Shaping a minibinder against a J domain-containing protein

The surface we are looking at belongs to a J domain-containing protein. It consists mainly of a charged loop and the helix that follows, whose exposed face runs from hydrophobic side chains to polar and acidic ones. A 67-residue minibinder covers it with two helices.

Here is the target: MLVRLGLARPRTFFQLRSIVSTHGLTRKCPKCSSPLSTPLPACANCWSISAVPNDTPYHDIFSLPSGGNAFKIDTSLLKQRFREAQSVCHPDTWASKGENEEEAAQILSSLVNHAYQTLSNPLSRLDYILKTNGLPFAEDDRVEDTDFLANVLMMHEDLQEAESQQEVERIESEIEEQMSEGIDEVERLIGEQKWEQAKELGLKLRSLEGVRRASRNK

And here is the starting binder: QEFREFLLEMIYFMLEMYEYLYEEFEYLEEHGMDGEDYEEFEEKRDEFREFLRMIFEFMRMAEEAEQ

Predicted structure:
């Protein structure tokens, strides 16, 4: 009885602390152990480069905060991390290192571009998060809120009736306001893990994006 | 329930028709069509406006029936 209590306390705590301490501050090349400046397996010390798993989280590619809300992204930080990731895997950097290295660099660079494009746009960011949480958008998904849809119809009609750039700009401003409010609510819903409510709101934001696209073509 | 589904179908039909209008206007601007083409486009726009009024009447009727 007493031996079990003494044996469990010190070693279990120390092991858990060591596991937590092994995350994050320094990434190391798997071949030469030199520090990596990004999470990508592209080393400027030994010039090794390799693929990442296809299911690598996009947030991890950019060393974005891993806790809390996946939708809440500092876009300035994301842009900085994108530039850093591209600088280490750009195919031009790797062209002289060998055909296999250049091919790996092209694959990583394409992944970095796609991940950045996905995370930088709120609608594609939401689609990505919902998909990874088992709730992708289906082709037959649609908004069923008739009051909201009436608002969308009125925006389309207002665009058809607009006779000046000033009228178009007013409509664009209202679209942007509704988009901004909806994006803030999506962030809250994702933070609370309310995936189905976030998906429903995402469908509404897609309808608003359609009006916004139409206003830019007017 | 049936009325709501019918209203949704009308709304989505109208949303598709706005896409058609945007595409047709873009085509007319790109290809420099004459005044008869623009008048035909305006007639389509007037028809859309009338259909939109019918949708809003159905919405008002649905709201009154639920009260």
């Amino acid at each position: 009885m007493l031996v079990r209590l003494g044996l469990a306390r010190p070693r279990t705590f120390f092991q858990l602390r060591s596991i937590v301490s092994t995350h994050g501050l320094t990434r190391k090349c798997p071949k030469c152990s030199s520090p990596l400046s990004t999470p990508l397996p592209a080393c400027a010390n030994c010039w090794s480069i390799s693929a990442v798993p296809n299911d690598t989280p996009y947030h991890d590619i950019f060393s974005l905060p891993s806790g809390g809300n996946a939708f809440k992204i500092d876009t300035s930080l994301l842009k900085q991390r994108f530039r850093e990731a591209q600088s280490v895997c750009h195919p031009d950097t790797w062209a002289s290192k060998g055909e296999n290295e250049e091919e790996a660099a092209q694959i990583l660079s394409s992944l970095v571009n796609h991940a950045y494009q996905t995370l930088s746009n709120p609608l594609s960011r939401l689609d990505y998060i919902l998909k990874t949480n088992g709730l992708p958008f289906a082709e037959d998904d649609r908004v069923e809120d008739t009051d909201f849809l009436a608002n969308v119809l009125m925006m389309h009609e207002d665009l058809q009736e607009a006779e000046s750039q000033q009228e178009v700009e007013r409509i664009e401003s209202e679209i942007e306001e509704q988009m901004s409010e909806g994006i803030d609510e999506v962030e809250r819903l994702i933070g609370e893990q309310k995936w189905e409510q976030a998906k429903e709101l995402g469908l509404k934001l897609r309808s608003l994006e359609g009006v916004r696209r139409a206003s830019r073509n007017k | 329930q049936e009325f709501r589904e019918f209203l949704l179908e009308m709304i989505y039909f109208m949303l598709e028709m706005y896409e058609y209008l945007y595409e047709e206007f873009e085509y007319l601007e790109e290809h420099g069509m004459d005044g008869e083409d623009y008048e035909e486009f305006e007639e389509k726009r007037d028809e859309f406006r009338e259909f939109l009024r019918m949708i809003f009447e159905f919405m008002r009727m649905a709201e009154e029936a639920e009260q």

All structures and shifts in binding are computed, and none has been checked by experiment. Each design is built on the best so far, the working design, and compared with it; only improvements carry forward.

We begin with tyrosine in place of Arg45, a second-helix residue that rests against target Gln160 and hydrogen-bonds to its side chain and backbone. As far as binding goes, the change is predicted to be detrimental. Tyrosine still touches Gln160 but makes neither hydrogen bond, which may explain the loss, although contacts also shift elsewhere.

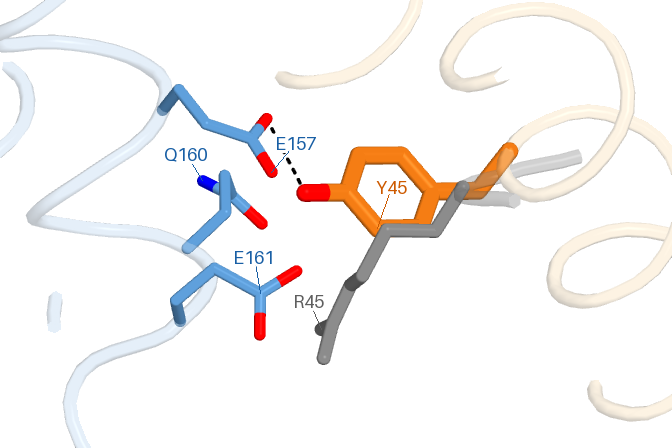
Tyrosine (orange) in place of Arg45 (gray), with target Glu157, Gln160 and Glu161 (blue). The close-ups each come from a single predicted structure, whose polar contacts are dashed; the text counts only contacts that most of the models share.

Next comes lysine in place of Glu63, which has no lasting contact with the target. The computed verdict is improved binding, and Lys63 joins the working design. It forms a salt bridge with target Asp147, so the gain probably comes from offering that acid an opposite charge.

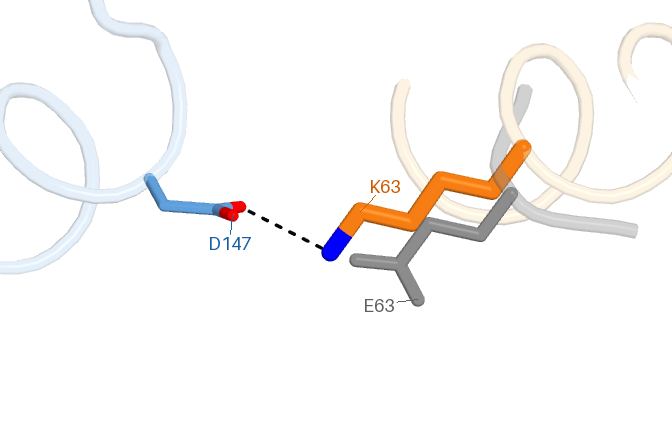
Lysine in place of Glu63, with target Asp147.

On the first helix, we try leucine in place of Met14, which lies against target Leu153. The model reports impaired binding. Leucine touches the same residue, so the contacts leave this result unexplained.

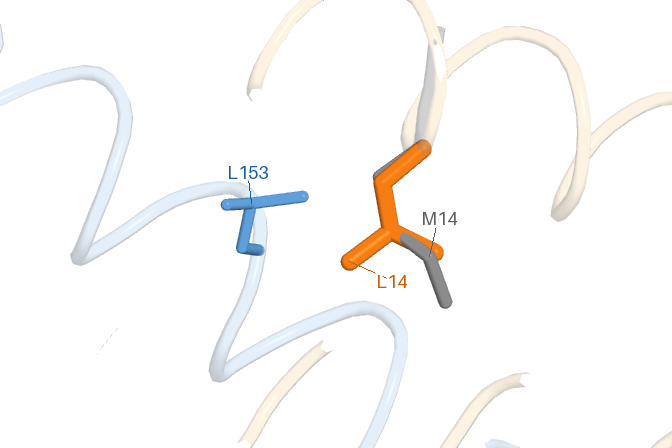
Leucine in place of Met14, with target Leu153.

Now consider leucine in place of Ile55, which meets target Leu153 from the second helix. Predicted binding afterward is about the same. Leucine only grazes Leu153, and binder Met14 loses its contact there, but binder Phe56 gains one, perhaps compensating.

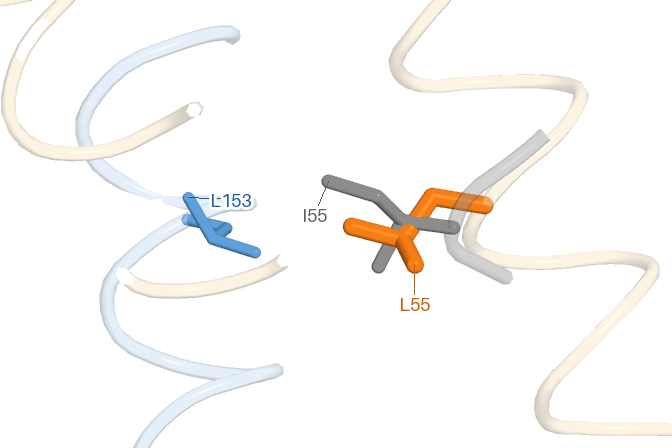
Leucine in place of Ile55, with target Leu153.

Then we have lysine in place of Phe41, which just brushes target Gln160. Compared with the working design, this produces looser modelled binding. Lysine finds no steady partner, and among other shifts, binder Arg49 loses its salt bridge to target Glu161. The phenylalanine may help position its neighbours.

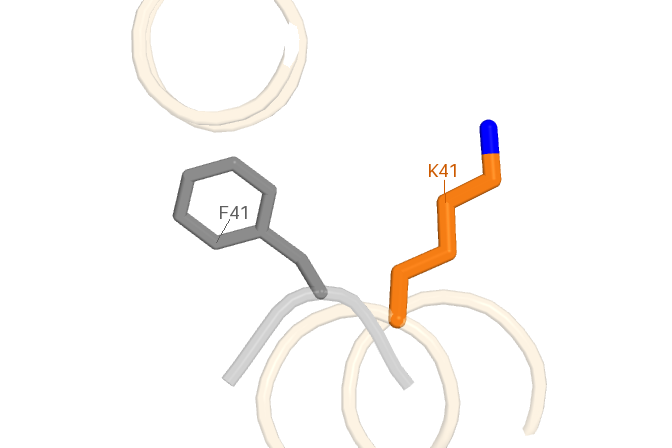
Lysine in place of Phe41, with the old binder laid onto the new pose and no target residue near enough to draw.

Take aspartate in place of Glu9, the first-helix salt-bridge partner of target Arg142. For binding, the change is predicted to be beneficial, and we keep Asp9 alongside Lys63. The bridge persists, binder Arg45 gains a hydrogen bond to target Gln160, and some packing is lost elsewhere. The shorter acid may seat the binder differently, but the contacts do not settle the cause.

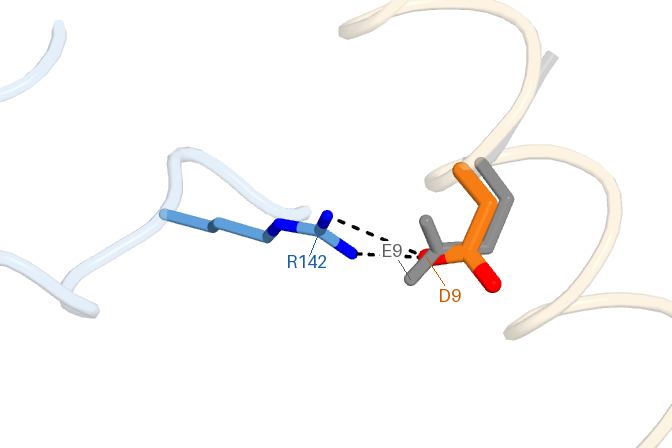
Aspartate in place of Glu9, with target Arg142.

On the second helix, we put lysine in place of Arg49, which leans on target Glu157 and forms salt bridges with it and Glu161. The predicted verdict is essentially unchanged binding. Lysine preserves these contacts, suggesting that either positive side chain suits this acidic patch.

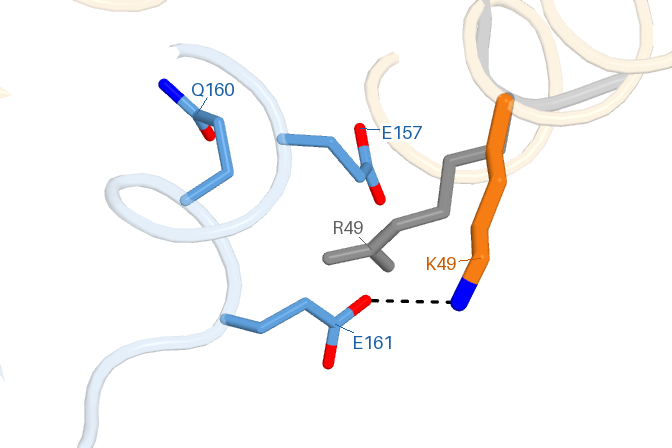
Lysine in place of Arg49, with target Glu157, Gln160 and Glu161.

Farther along comes alanine in place of Met59, which covers target Ala150. The model reports severely impaired binding. Alanine makes no steady contact, and is presumably too short to bury this hydrophobic spot.

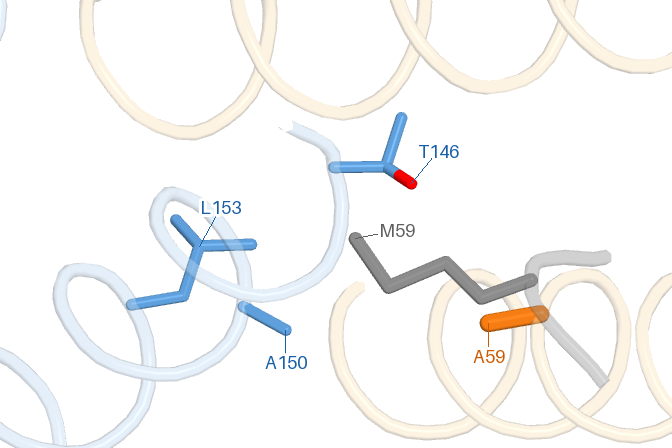
Alanine in place of Met59, with target Thr146, Ala150 and Leu153.

Back on the first helix, we try proline in place of Leu7, which only skims target Thr146. Binding is expected to be far weaker. Proline has no stable contact; binder Ile11 and Tyr18 lose some packing, while binder Phe3 settles onto the target. Lacking the backbone hydrogen that a helix relies on, proline probably distorts this segment.

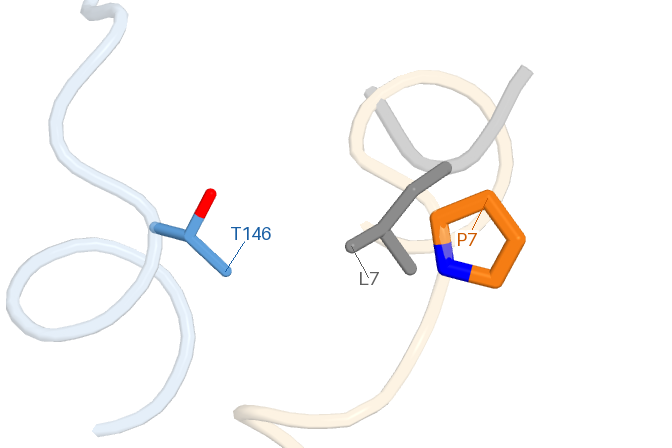
Proline in place of Leu7, with target Thr146.

Next door is isoleucine in place of Leu8, which sits against Glu144 in the target's loop. Relative to the working design, this gives roughly equivalent computed binding. Isoleucine keeps that contact and adds target Thr146, so the site seems to accommodate either shape.

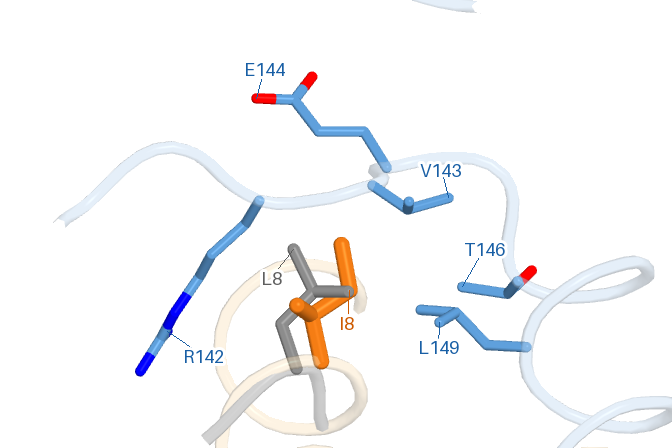
Isoleucine in place of Leu8, with target Arg142, Val143, Glu144, Thr146 and Leu149.

We turn to histidine in place of Glu26, a first-helix residue in glancing contact with target Asn217. As far as predicted binding goes, the change is about neutral. Histidine has no regular partner, and there was probably little to lose.

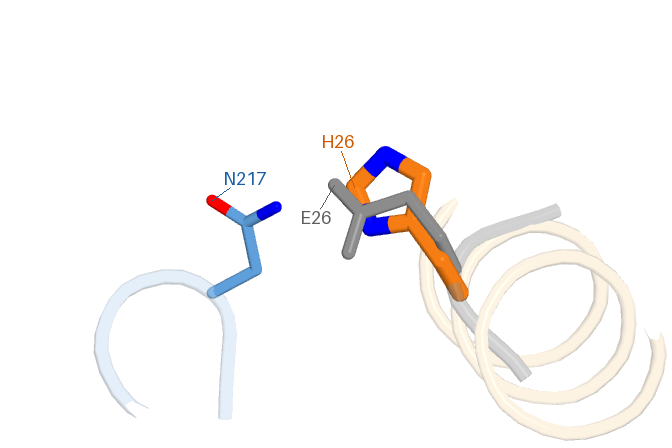
Histidine in place of Glu26, with target Asn217.

Now take lysine in place of Arg4, which forms a salt bridge with target Glu144 and hydrogen-bonds to its backbone. The modelled verdict is much the same binding. Lysine retains the hydrogen bond and trades the bridge for packing, which suggests that the bridge is dispensable.

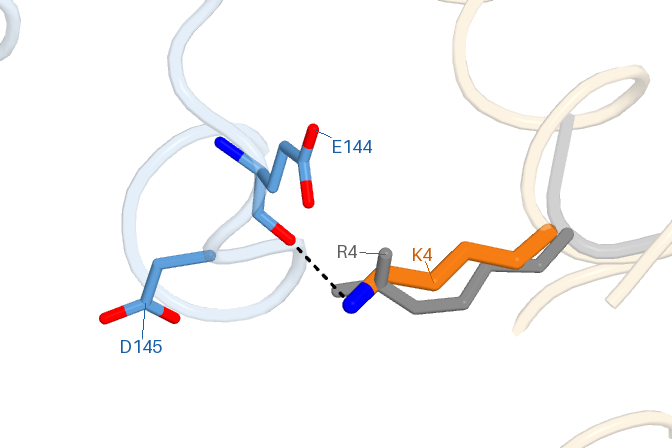
Lysine in place of Arg4, with target Glu144 and Asp145.

On the second helix, we try phenylalanine in place of Leu52, which nestles against target Leu153 and Glu157. The calculation returns greatly impaired binding. The ring loses Leu153 and scarcely reaches Glu157, and binder Arg49 also stops packing against Glu157. Phenylalanine is likely too bulky for the space that leucine fills.

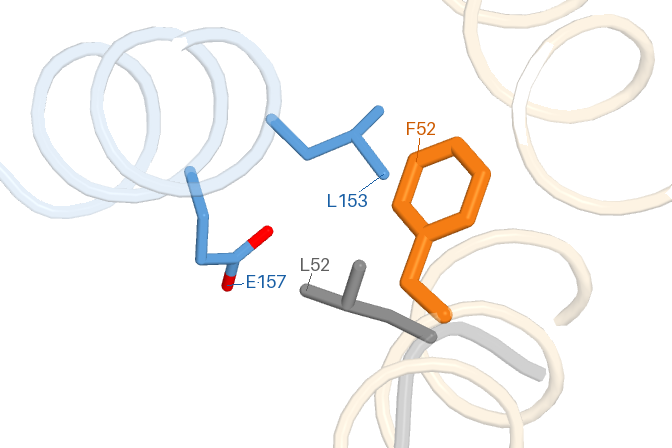
Phenylalanine in place of Leu52, with target Leu153 and Glu157.

We revisit a position with lysine in place of Arg45, the residue that touches target Gln160 and hydrogen-bonds to its side chain and backbone. Predicted binding stays about level. Lysine keeps the packing and the backbone bond. Tyrosine lacked both that bond and a positive charge, so either may matter more than the side-chain bond.

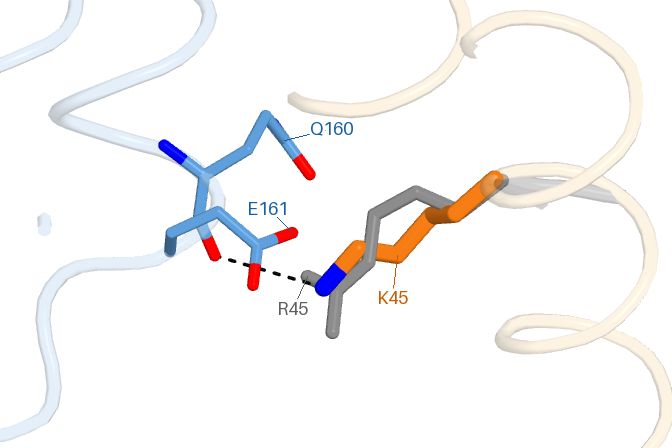
Lysine in place of Arg45, with target Gln160 and Glu161.

Then comes tyrosine in place of Arg4, which holds target Glu144 by a salt bridge and a backbone hydrogen bond. Against the working design, this yields comparable modelled binding. Tyrosine lies against Glu144 and keeps the hydrogen bond, as lysine did, so positive charge appears optional here.

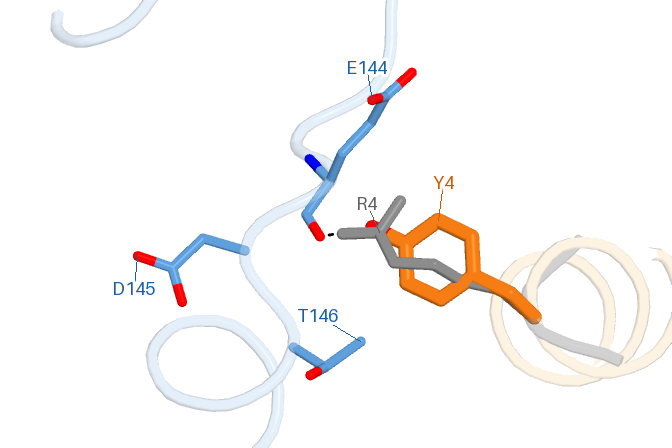
Tyrosine in place of Arg4, with target Glu144, Asp145 and Thr146.

Consider leucine in place of Tyr18, which reaches from the first helix across target Leu153, His156, Glu157 and Gln160 and hydrogen-bonds to Glu157. For binding, this is predicted to be strongly detrimental. Leucine touches only His156, and binder Arg45 loses a hydrogen bond to Gln160. A broad ring with a hydroxyl tip seems well suited to this boundary between hydrophobic and polar surface.

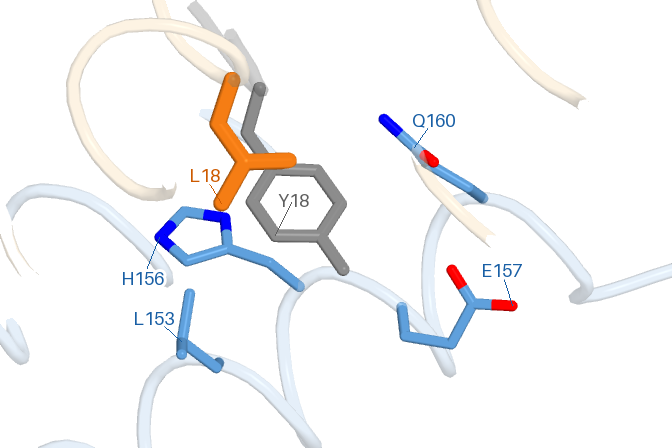
Leucine in place of Tyr18, with target Leu153, His156, Glu157 and Gln160.

Now we put arginine in place of Glu26, which hardly reaches target Asn217. The computed verdict is nearly unchanged binding. Arginine likewise only brushes Asn217, while binder Glu5 gains a salt bridge to target Arg142. As with histidine, the position seems too peripheral to matter much.

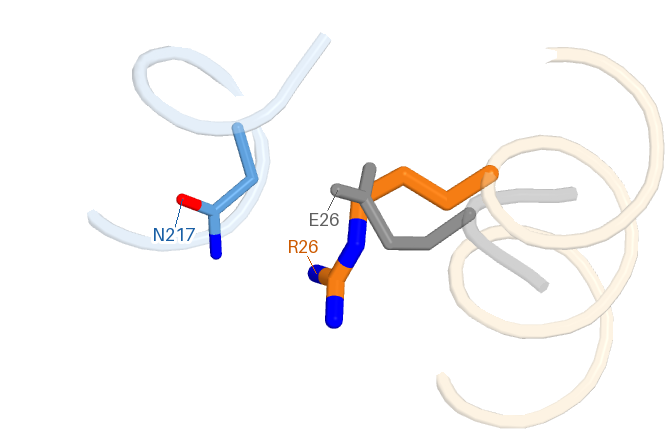
Arginine in place of Glu26, with target Asn217.

The best design therefore carries lysine in place of Glu63 and aspartate in place of Glu9. It is predicted to bind far better than the starting binder, and its interface is modelled with confidence.

Here is its sequence: QEFREFLLDMIYFMLEMYEYLYEEFEYLEEHGMDGEDYEEFEEKRDEFREFLRMIFEFMRMAKEAEQ

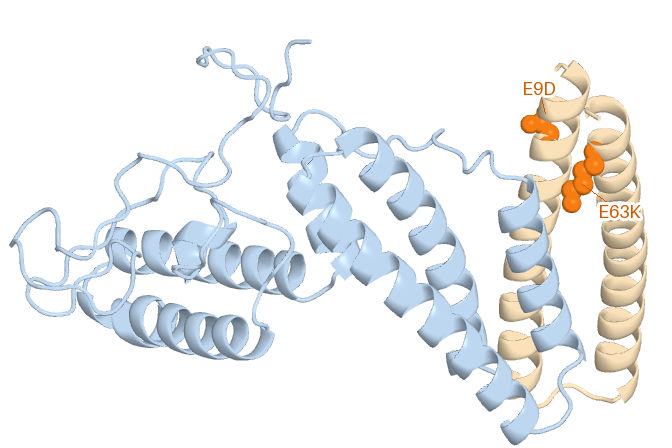
The final complex, with the target pale blue, the binder pale orange, and binder Asp9 and Lys63 as orange spheres.

So what does this target want? At the centre, the predictions favor tyrosine at binder position 18, leucine at 52 against target Leu153, and a long hydrophobic side chain such as methionine at 59 over target Ala150. They also prefer methionine to leucine at 14 and phenylalanine to lysine at 41. Binder Ile11, Tyr12, Leu15, Tyr22 and Phe56 line the interface too, but were never varied.

Around that centre, the predictions favor complementary polar groups: aspartate at binder position 9 for target Arg142, lysine at 63 for target Asp147, and arginine or lysine at 45 and 49 for the target's Gln160 backbone and nearby glutamates. Binder positions 4, 8, 26 and 55 tolerate the changes tried. What the predictions warn against most is proline within the first helix, a bulky ring at 52, and cutting back the side chains at 18 or 59.